The target is a DUF4352 domain-containing protein from a marine sediment metagenome.

Target sequence: MQGQRFVIHVELGTLAANTNGFIALPFACQLIAVAAVGDNAHTATFDLGTVADPDGILDGKAPGVSDAGAYYYPADFNGAVATAGQPFPIAAEGELAWSVDFDGPTNTTAIQKASIDFWFAE

Starting binder: MKTKPKIIVSGDEKILEKFAEKLKEIFEKHGNKKLFKRLMEQLEENKDLFEKLKKEFEKYEKELN

Folding the sequences together gives this model.
């Protein structure tokens, strides 16, 4: 069976505070990659998880900077409910919780042009 | 603090049709209105699909009454 791929893009723009949100999937699928990027994101951290375990898939990952992007494949899934090296299965009507901790210990300048891409396979 | 990010779903026509089909099923259940609202908000920037779904939900509500 050929799995169809799709992307959910979250455009965040300028981030000057800690920010979080949710995305929802109306049918069963697998998370196969995540890309996070923002100008001036050196000390920011990115979490991804479920509602119950908001850092259960990606815990404390650094977003990419500017034109480089940071890409997280299944080998990078370091959260407690993920299995590293395996796509993350999402049931129909499942939700993912994402969060950006905007400020690290050394950088409080706003992140510009922030975005997150979630890559799925059916 | 909750923001209103711009969310765009990208996929081929078959995937978008599946989104619409499953969203109708969630609406029909009547028991998960929070999920339905979130899914509709995720489609606001897909204007063609969003308007098609709104028309279908109006039609469906009339048939249920």
């Amino acid at each position: 069976m050929q799995g169809q791929r799709f992307v959910i893009h979250v455009e965040l723009g300028t981030l000057a505070a800690n920010t979080n949100g949710f995305i929802a999937l109306p049918f069963a699928c697998q998370l196969i990659a995540v890309a996070a990027v923002g100008d001036n994101a050196h000390t920011a951290t990115f979490d991804l998880g479920t509602v119950a375990d908001p850092d259960g898939i990606l815990d404390g990952k650094a977003p990419g900077v500017s034109d480089a992007g940071a890409y997280y494949y299944p080998a990078d899934f370091n959260g407690a409910v993920a299995t590293a090296g395996q796509p993350f299965p999402i049931a129909a009507e499942g939700e993912l919780a994402w969060s950006v901790d905007f400020d690290g210990p050394t950088n409080t300048t706003a992140i510009q042009k922030a975005s997150i891409d979630f890559w799925f396979a059916e | 603090m909750k923001t209103k990010p711009k969310i765009i779903v990208s996929g081929d026509e078959k995937i978008l049709e599946k989104f619409a089909e499953k969203l109708k099923e969630i609406f029909e259940k009547h028991g998960n209105k929070k999920l339905f609202k979130r899914l509709m908000e995720q489609l606001e920037e897909n204007k063609d699909l969003f308007e098609k779904l709104k028309k279908e939900f109006e039609k469906y509500e009339k048939e249920l009454n």

All structures and effects described here come from computational prediction, not from measurement.

## Trial 1

E28->K reverses a charge in the binder's first helix, where E28 has no stable contact with the target. The design is predicted to bind better and becomes the best so far. K28 makes no stable contact either. Binder L39 gains packing on target L25, but the contacts do not show why.

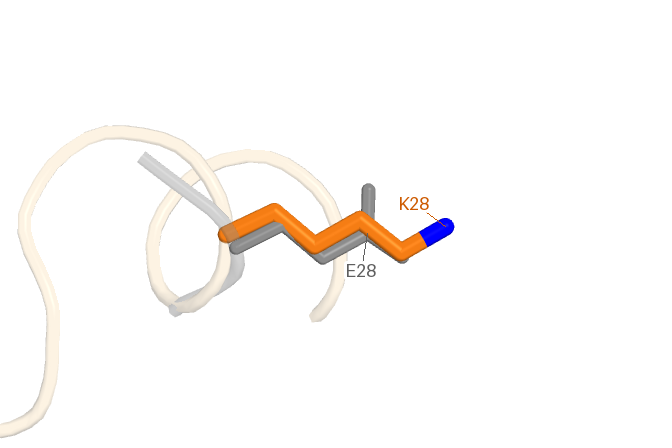
Close-up of E28->K, with the old side chain gray and the new one orange; target residues, blue in the close-ups, are too distant to appear here. Here and below, any dashes link polar atoms that lie close in one sampled model; the text goes by what most predictions agree on, which may be fewer bonds.

## Trial 2

In S10->H/F27->Y/L35->I/K52->R, binder S10 forms a backbone hydrogen bond with target V7, and binder L35, in the second helix, packs on target E93. The other positions lack stable contacts. Predicted binding improves, and all four mutations are carried forward. H10 keeps the backbone bond, I35 reaches target E95 as well as E93, and binder I7 now packs on target V10. The added packing may help, though no mutation is isolated.

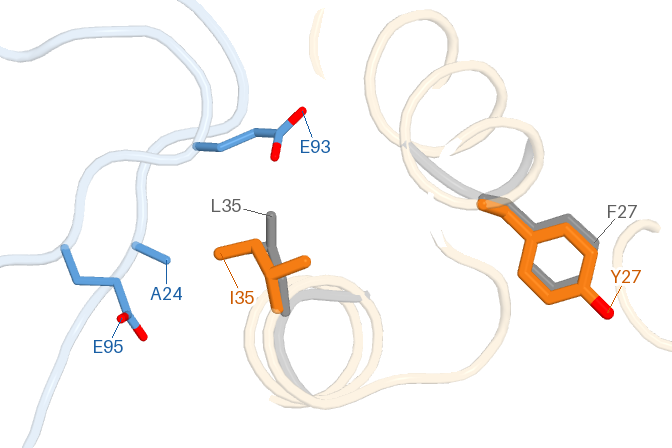
L35->I and F27->Y, with target A24, E93 and E95.

## Trial 3

I8->V/I35->S shrinks two binder isoleucines: I8 pairs with and packs on target H9, while I35 lies against target E93 and E95. This design is predicted to bind far worse. V8 retains only the backbone bond, and S35 just grazes E95. Binder K29 also loses its salt bridge to target E93, and binder R38 its packing on target A24. Either smaller side chain may leave the interface underfilled.

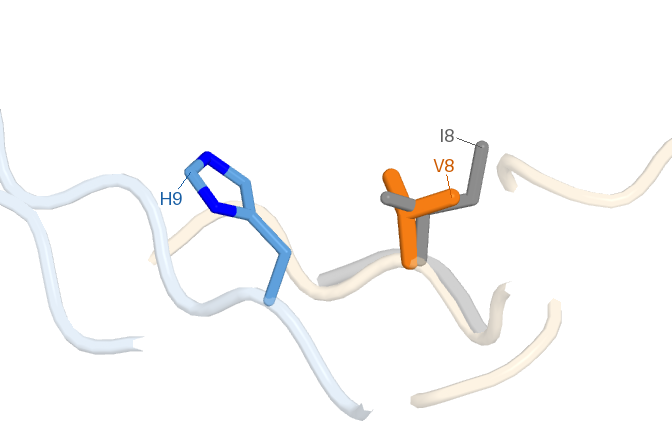
I8->V beside target H9.

## Trial 4

K2->L/G11->E/K22->Q/L39->I changes two binder loop residues with little or no target contact, plus K22, on target P26 and F27, and L39, on target A24, L25 and P26. Predicted binding falls sharply. Q22 keeps its partners and binder H10 gains packing on target V7, but I39 no longer reaches L25. That gap, or loss of the flexible glycine, could be responsible.

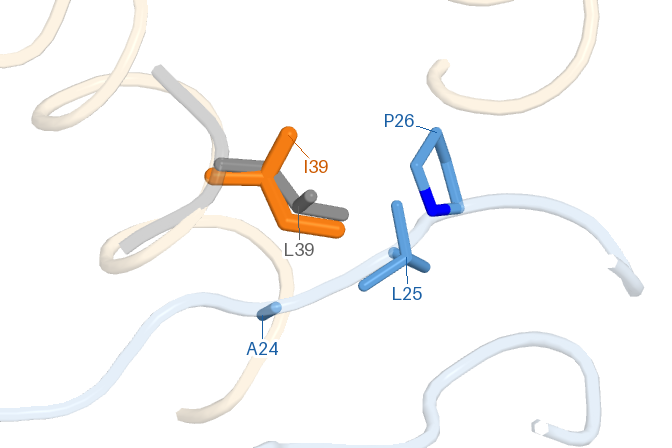
L39->I with target A24, L25 and P26.

## Trial 5

R38->Y replaces a second-helix arginine that packs on target F22 and A24 and forms a salt bridge with target E95. The design is predicted to bind about as well and is not kept. Y38 packs on target F22, I23 and A24 and hydrogen-bonds to the F22 backbone, while binder I8 loses its packing on target H9. The new contacts plausibly offset those lost.

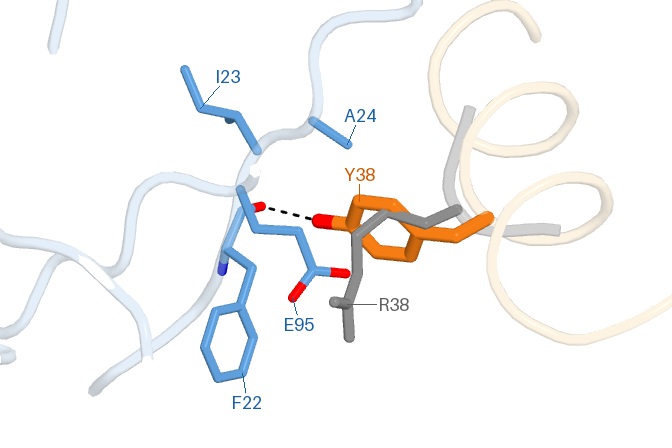
R38->Y with target F22, I23, A24 and E95.

## Trial 6

D12->E/K18->I/F19->I/R38->E alters binder D12, hydrogen-bonded to target Q4; K18 and R38, salt-bridged to target E122 and E95 respectively; and F19, packed on target F6, P26 and F27. The prediction is for much worse binding, with no reliable placement of the binder. Removing both bridges while putting an acid near E95 may be too costly, but the effects cannot be separated.

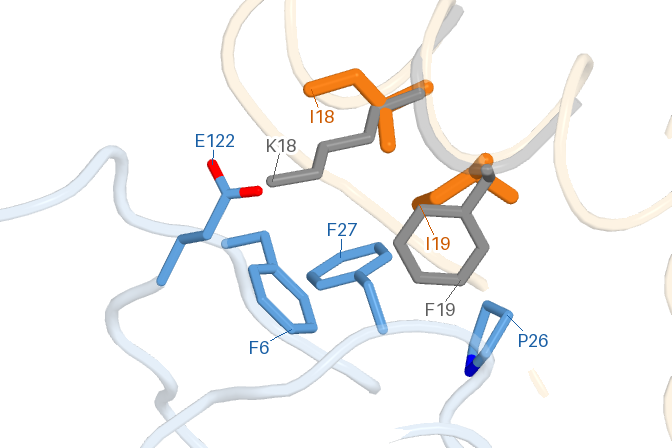
F19->I and K18->I, with target F6, P26, F27 and E122.

## Trial 7

K14->F/F19->I acts on the first helix, where binder K14 only brushes target Q4 and binder F19 covers target F6, P26 and F27. Predicted binding is essentially unchanged, and the best design so far stands. I19 loses F6, whereas F14 packs on target Q4 and E122, so one mutation may compensate for the other.

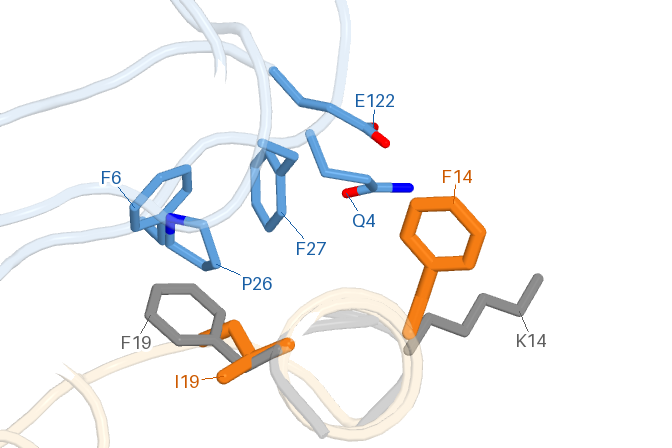
F19->I and K14->F, with target Q4, F6, P26, F27 and E122.

## Trial 8

I26->L exchanges isomers at a first-helix position that packs on target P26 and E93. The binder is predicted to bind far worse and has no dependable docked position. Because both residues have the same size and similar hydrophobicity, shape is the likely cause: isoleucine branches nearer the backbone, which may suit this site.

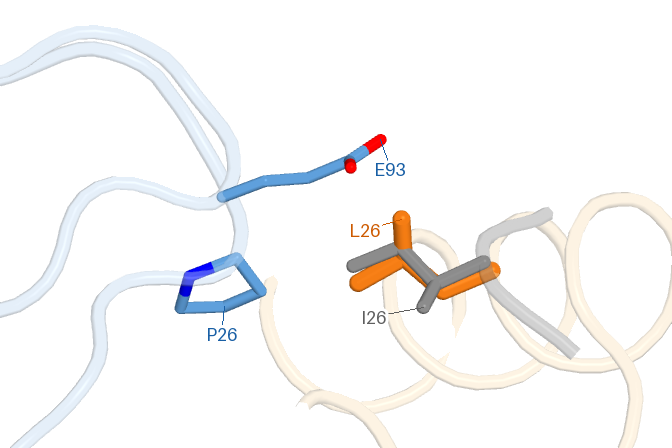
I26->L with target P26 and E93.

## Trial 9

In K18->I/F19->W, binder K18 packs on target F27 and pairs with target E122, next to binder F19 on target F6, P26 and F27. The pair is predicted to bind worse. I18 keeps only F27, while W19 adds target I8 and L25 to its partners. Broader contact is evidently not enough; the bulky ring may fit poorly, or isoleucine may be unsuitable at 18.

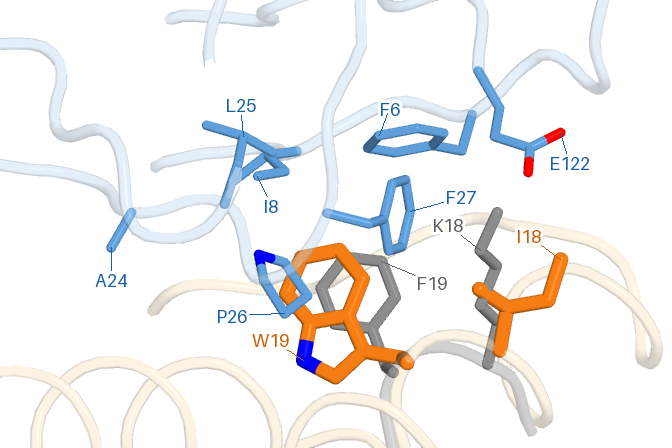
F19->W and K18->I, with target F6, I8, L25, P26, F27 and E122.

## Trial 10

K6->G/I7->F/I26->T/I35->V involves the binder's strand, where K6 pairs with target E11 and I7 packs on target V10, and the helical I26 and I35, which both touch target E93. Predicted binding is much worse, and the complex cannot be modelled with confidence. Glycine may loosen the strand, and threonine and valine offer less nonpolar surface. Position 26 has already proved sensitive on its own.

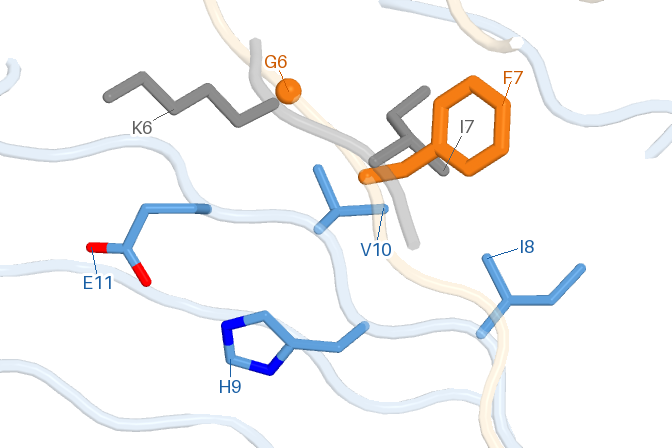
I7->F and K6->G, with target I8, H9, V10 and E11.

## Trial 11

K18->L/L39->E replaces binder K18, against target F27 and E122, and binder L39, against target A24, L25 and P26. A large drop in binding is predicted, and no convincing pose emerges. Burying a carboxylate on that nonpolar patch is the likelier problem, although K18->L may contribute.

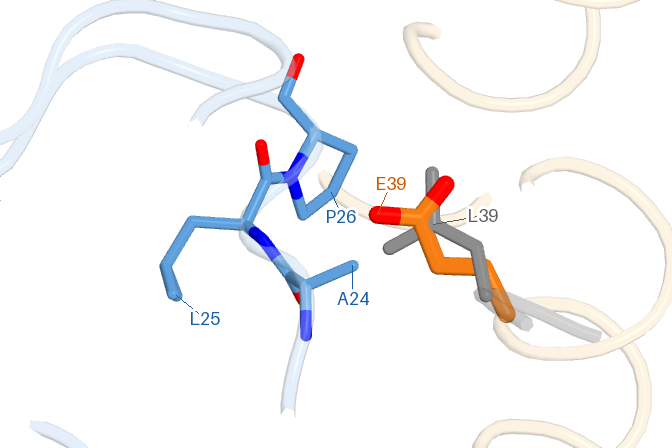
L39->E with target A24, L25 and P26.

## Trial 12

In K6->R/V9->I/D12->E/F19->Q, binder K6 pairs with target E11, V9 lightly touches the target strand, D12 hydrogen-bonds to target Q4, and F19 covers target F6, P26 and F27. The variant is predicted to bind worse. R6 adds a salt bridge to E11 and I9 packs on target I8, but E12 loses the hydrogen bond and Q19 loses F6. Binder Q42 also stops packing on target A24. These losses, with a polar group on a hydrophobic patch, probably outweigh the gains.

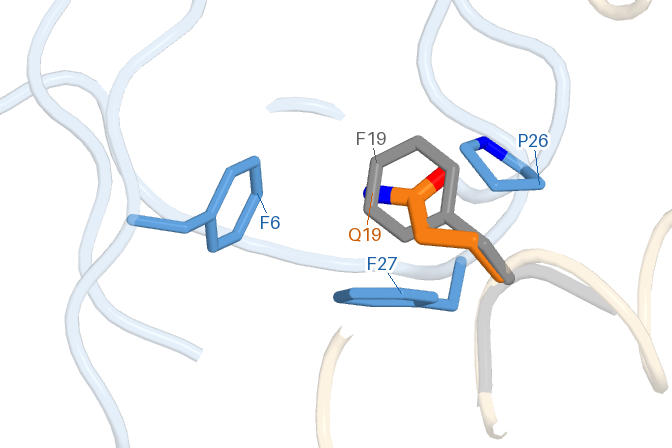
F19->Q with target F6, P26 and F27.

## Trial 13

K18->E reverses the charge of the binder residue that packs on target F27 and bridges to target E122. Little difference in binding is predicted, and the mutation is not adopted. E18 still packs on F27, despite the like charge of E122 nearby. This suggests that the salt bridge contributes little and is, by itself, a poor explanation for the earlier losses involving K18.

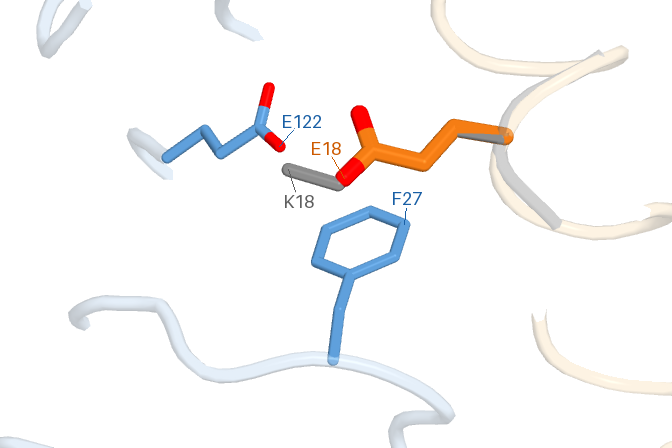
K18->E with target F27 and E122.

## Trial 14

I7->A/K29->E changes binder I7, packed on target V10, and binder K29, salt-bridged to target E93. Predicted binding worsens. A7 makes only glancing contact with target H9 and V10, and E29 has no stable partner. Reduced strand packing, the lost bridge, or both could account for this.

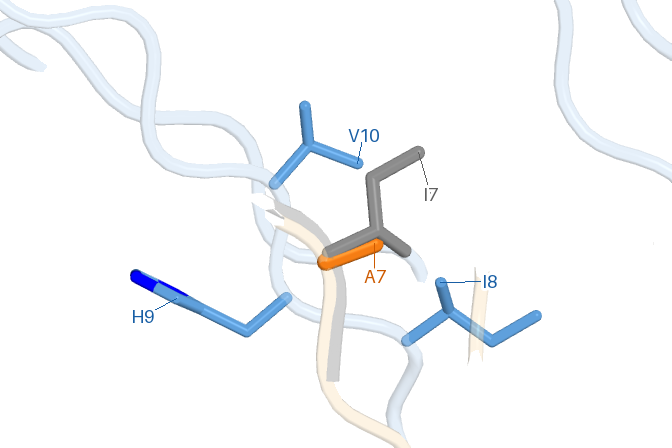
I7->A with target I8, H9 and V10.

## Trial 15

K6->Y/F19->I/I35->L/R38->I alters binder K6, paired with target E11; F19, on target F6, P26 and F27; I35, on target E93 and E95; and R38, on target F22, A24 and E95. The design is predicted to bind far worse, with its placement uncertain. I19 and L35 were each accommodated in earlier designs, so suspicion falls on Y6, I38 or the combination.

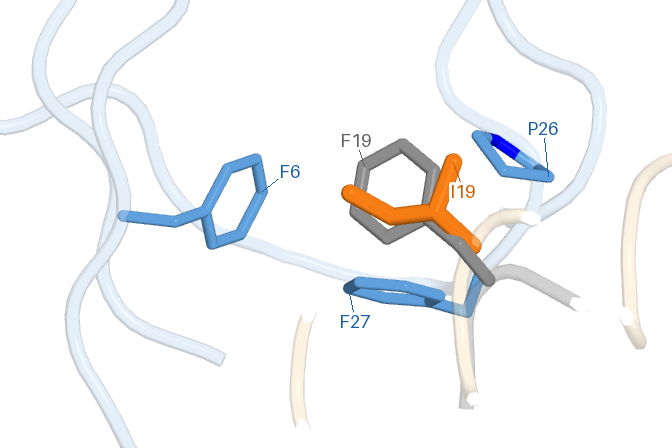
F19->I with target F6, P26 and F27.

## Trial 16

L23->I/L64->N changes binder leucines in the first and third helices, neither in stable contact with the target. This variant is predicted to bind better and becomes the best design so far. I23 now packs on target P26, while N64 makes no stable contact. Fuller coverage of the proline is a plausible reason, though an indirect effect of N64 cannot be excluded.

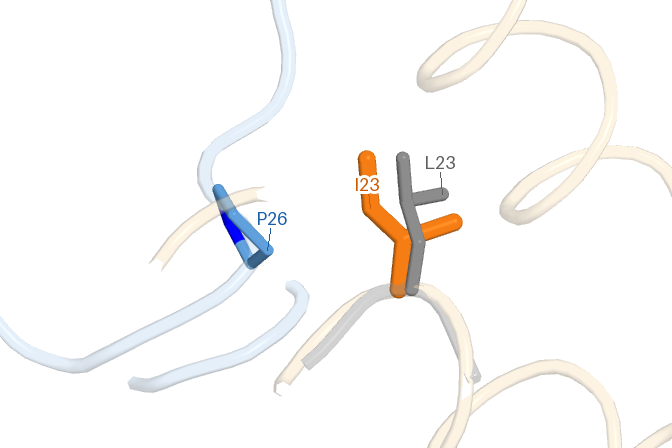
L23->I beside target P26.

## Trial 17

N32->K adds a charge in the loop between the binder's first two helices, where N32 has no lasting target contact. Predicted binding stays about level, and N32 is retained. K32 finds no partner either, which probably explains the lack of effect.

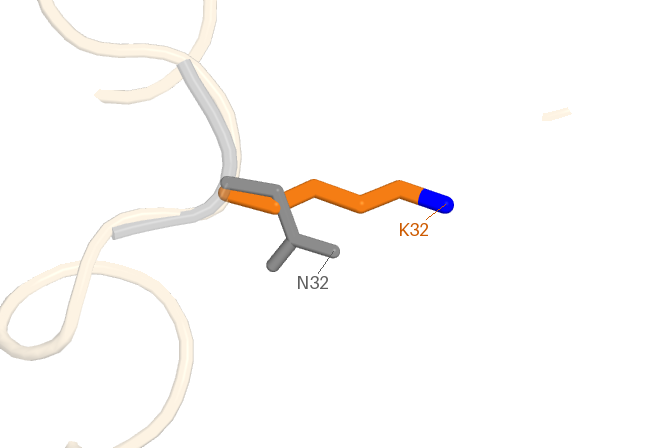
N32->K, with no target residue near enough to be drawn.

## Trial 18

In K14->N/I15->H/K22->I/I35->R, binder K14 has no stable contact, I15 packs on target Q4, F6 and E122, K22 on target P26 and F27, and I35 on target E93. Far worse binding is predicted, without a trustworthy pose. Replacing the packing isoleucines with polar side chains is a likely cause, though neither change is tested alone.

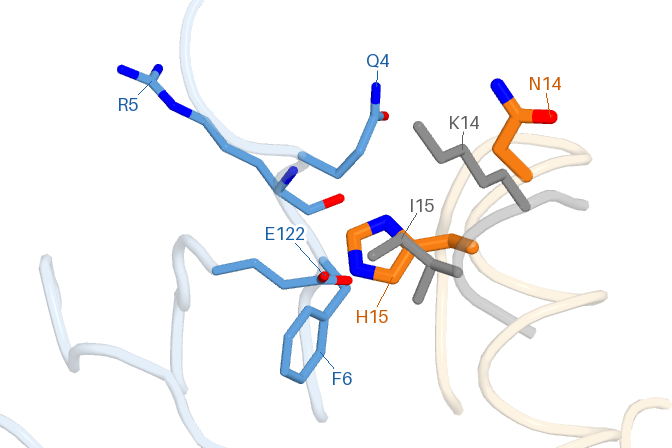
I15->H and K14->N, with target Q4, R5, F6 and E122.

## Overall design and target preferences

The best design, from trial 16, carries S10->H/L23->I/F27->Y/E28->K/L35->I/K52->R/L64->N. It is predicted to bind far better than the start, with a confidently modelled interface.

Final binder: MKTKPKIIVHGDEKILEKFAEKIKEIYKKHGNKKIFKRLMEQLEENKDLFERLKKEFEKYEKENN

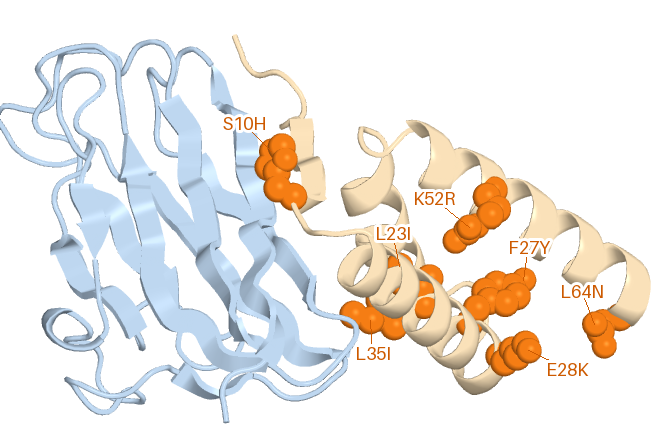
The final complex, with the target pale blue, the binder pale orange and side chains that differ from the start as orange spheres.

The predictions favor a binder strand whose residues 6, 8 and 10 pair through the backbone with target E11, H9 and V7, with isoleucines at 7 and 8 packing on target V10 and H9.

They also favor closely fitted nonpolar side chains from the helices: binder I15 and F19 on target F6, F19, I23 and I26 around target P26, L39 on target A24 to P26, and I35 against target E93. The clearest preference is isoleucine over leucine at 26; most others rest on combined mutations.

Charge appears more negotiable. Binder position 18 accepts lysine or glutamate, and 38 accepts arginine or tyrosine, while the K29 bridge to target E93 may be worth keeping. The predictions argue against shrinking the strand's packing residues, placing polar groups at binder positions 15, 19, 35 or 39, and assuming that a larger side chain with more contacts will fit better.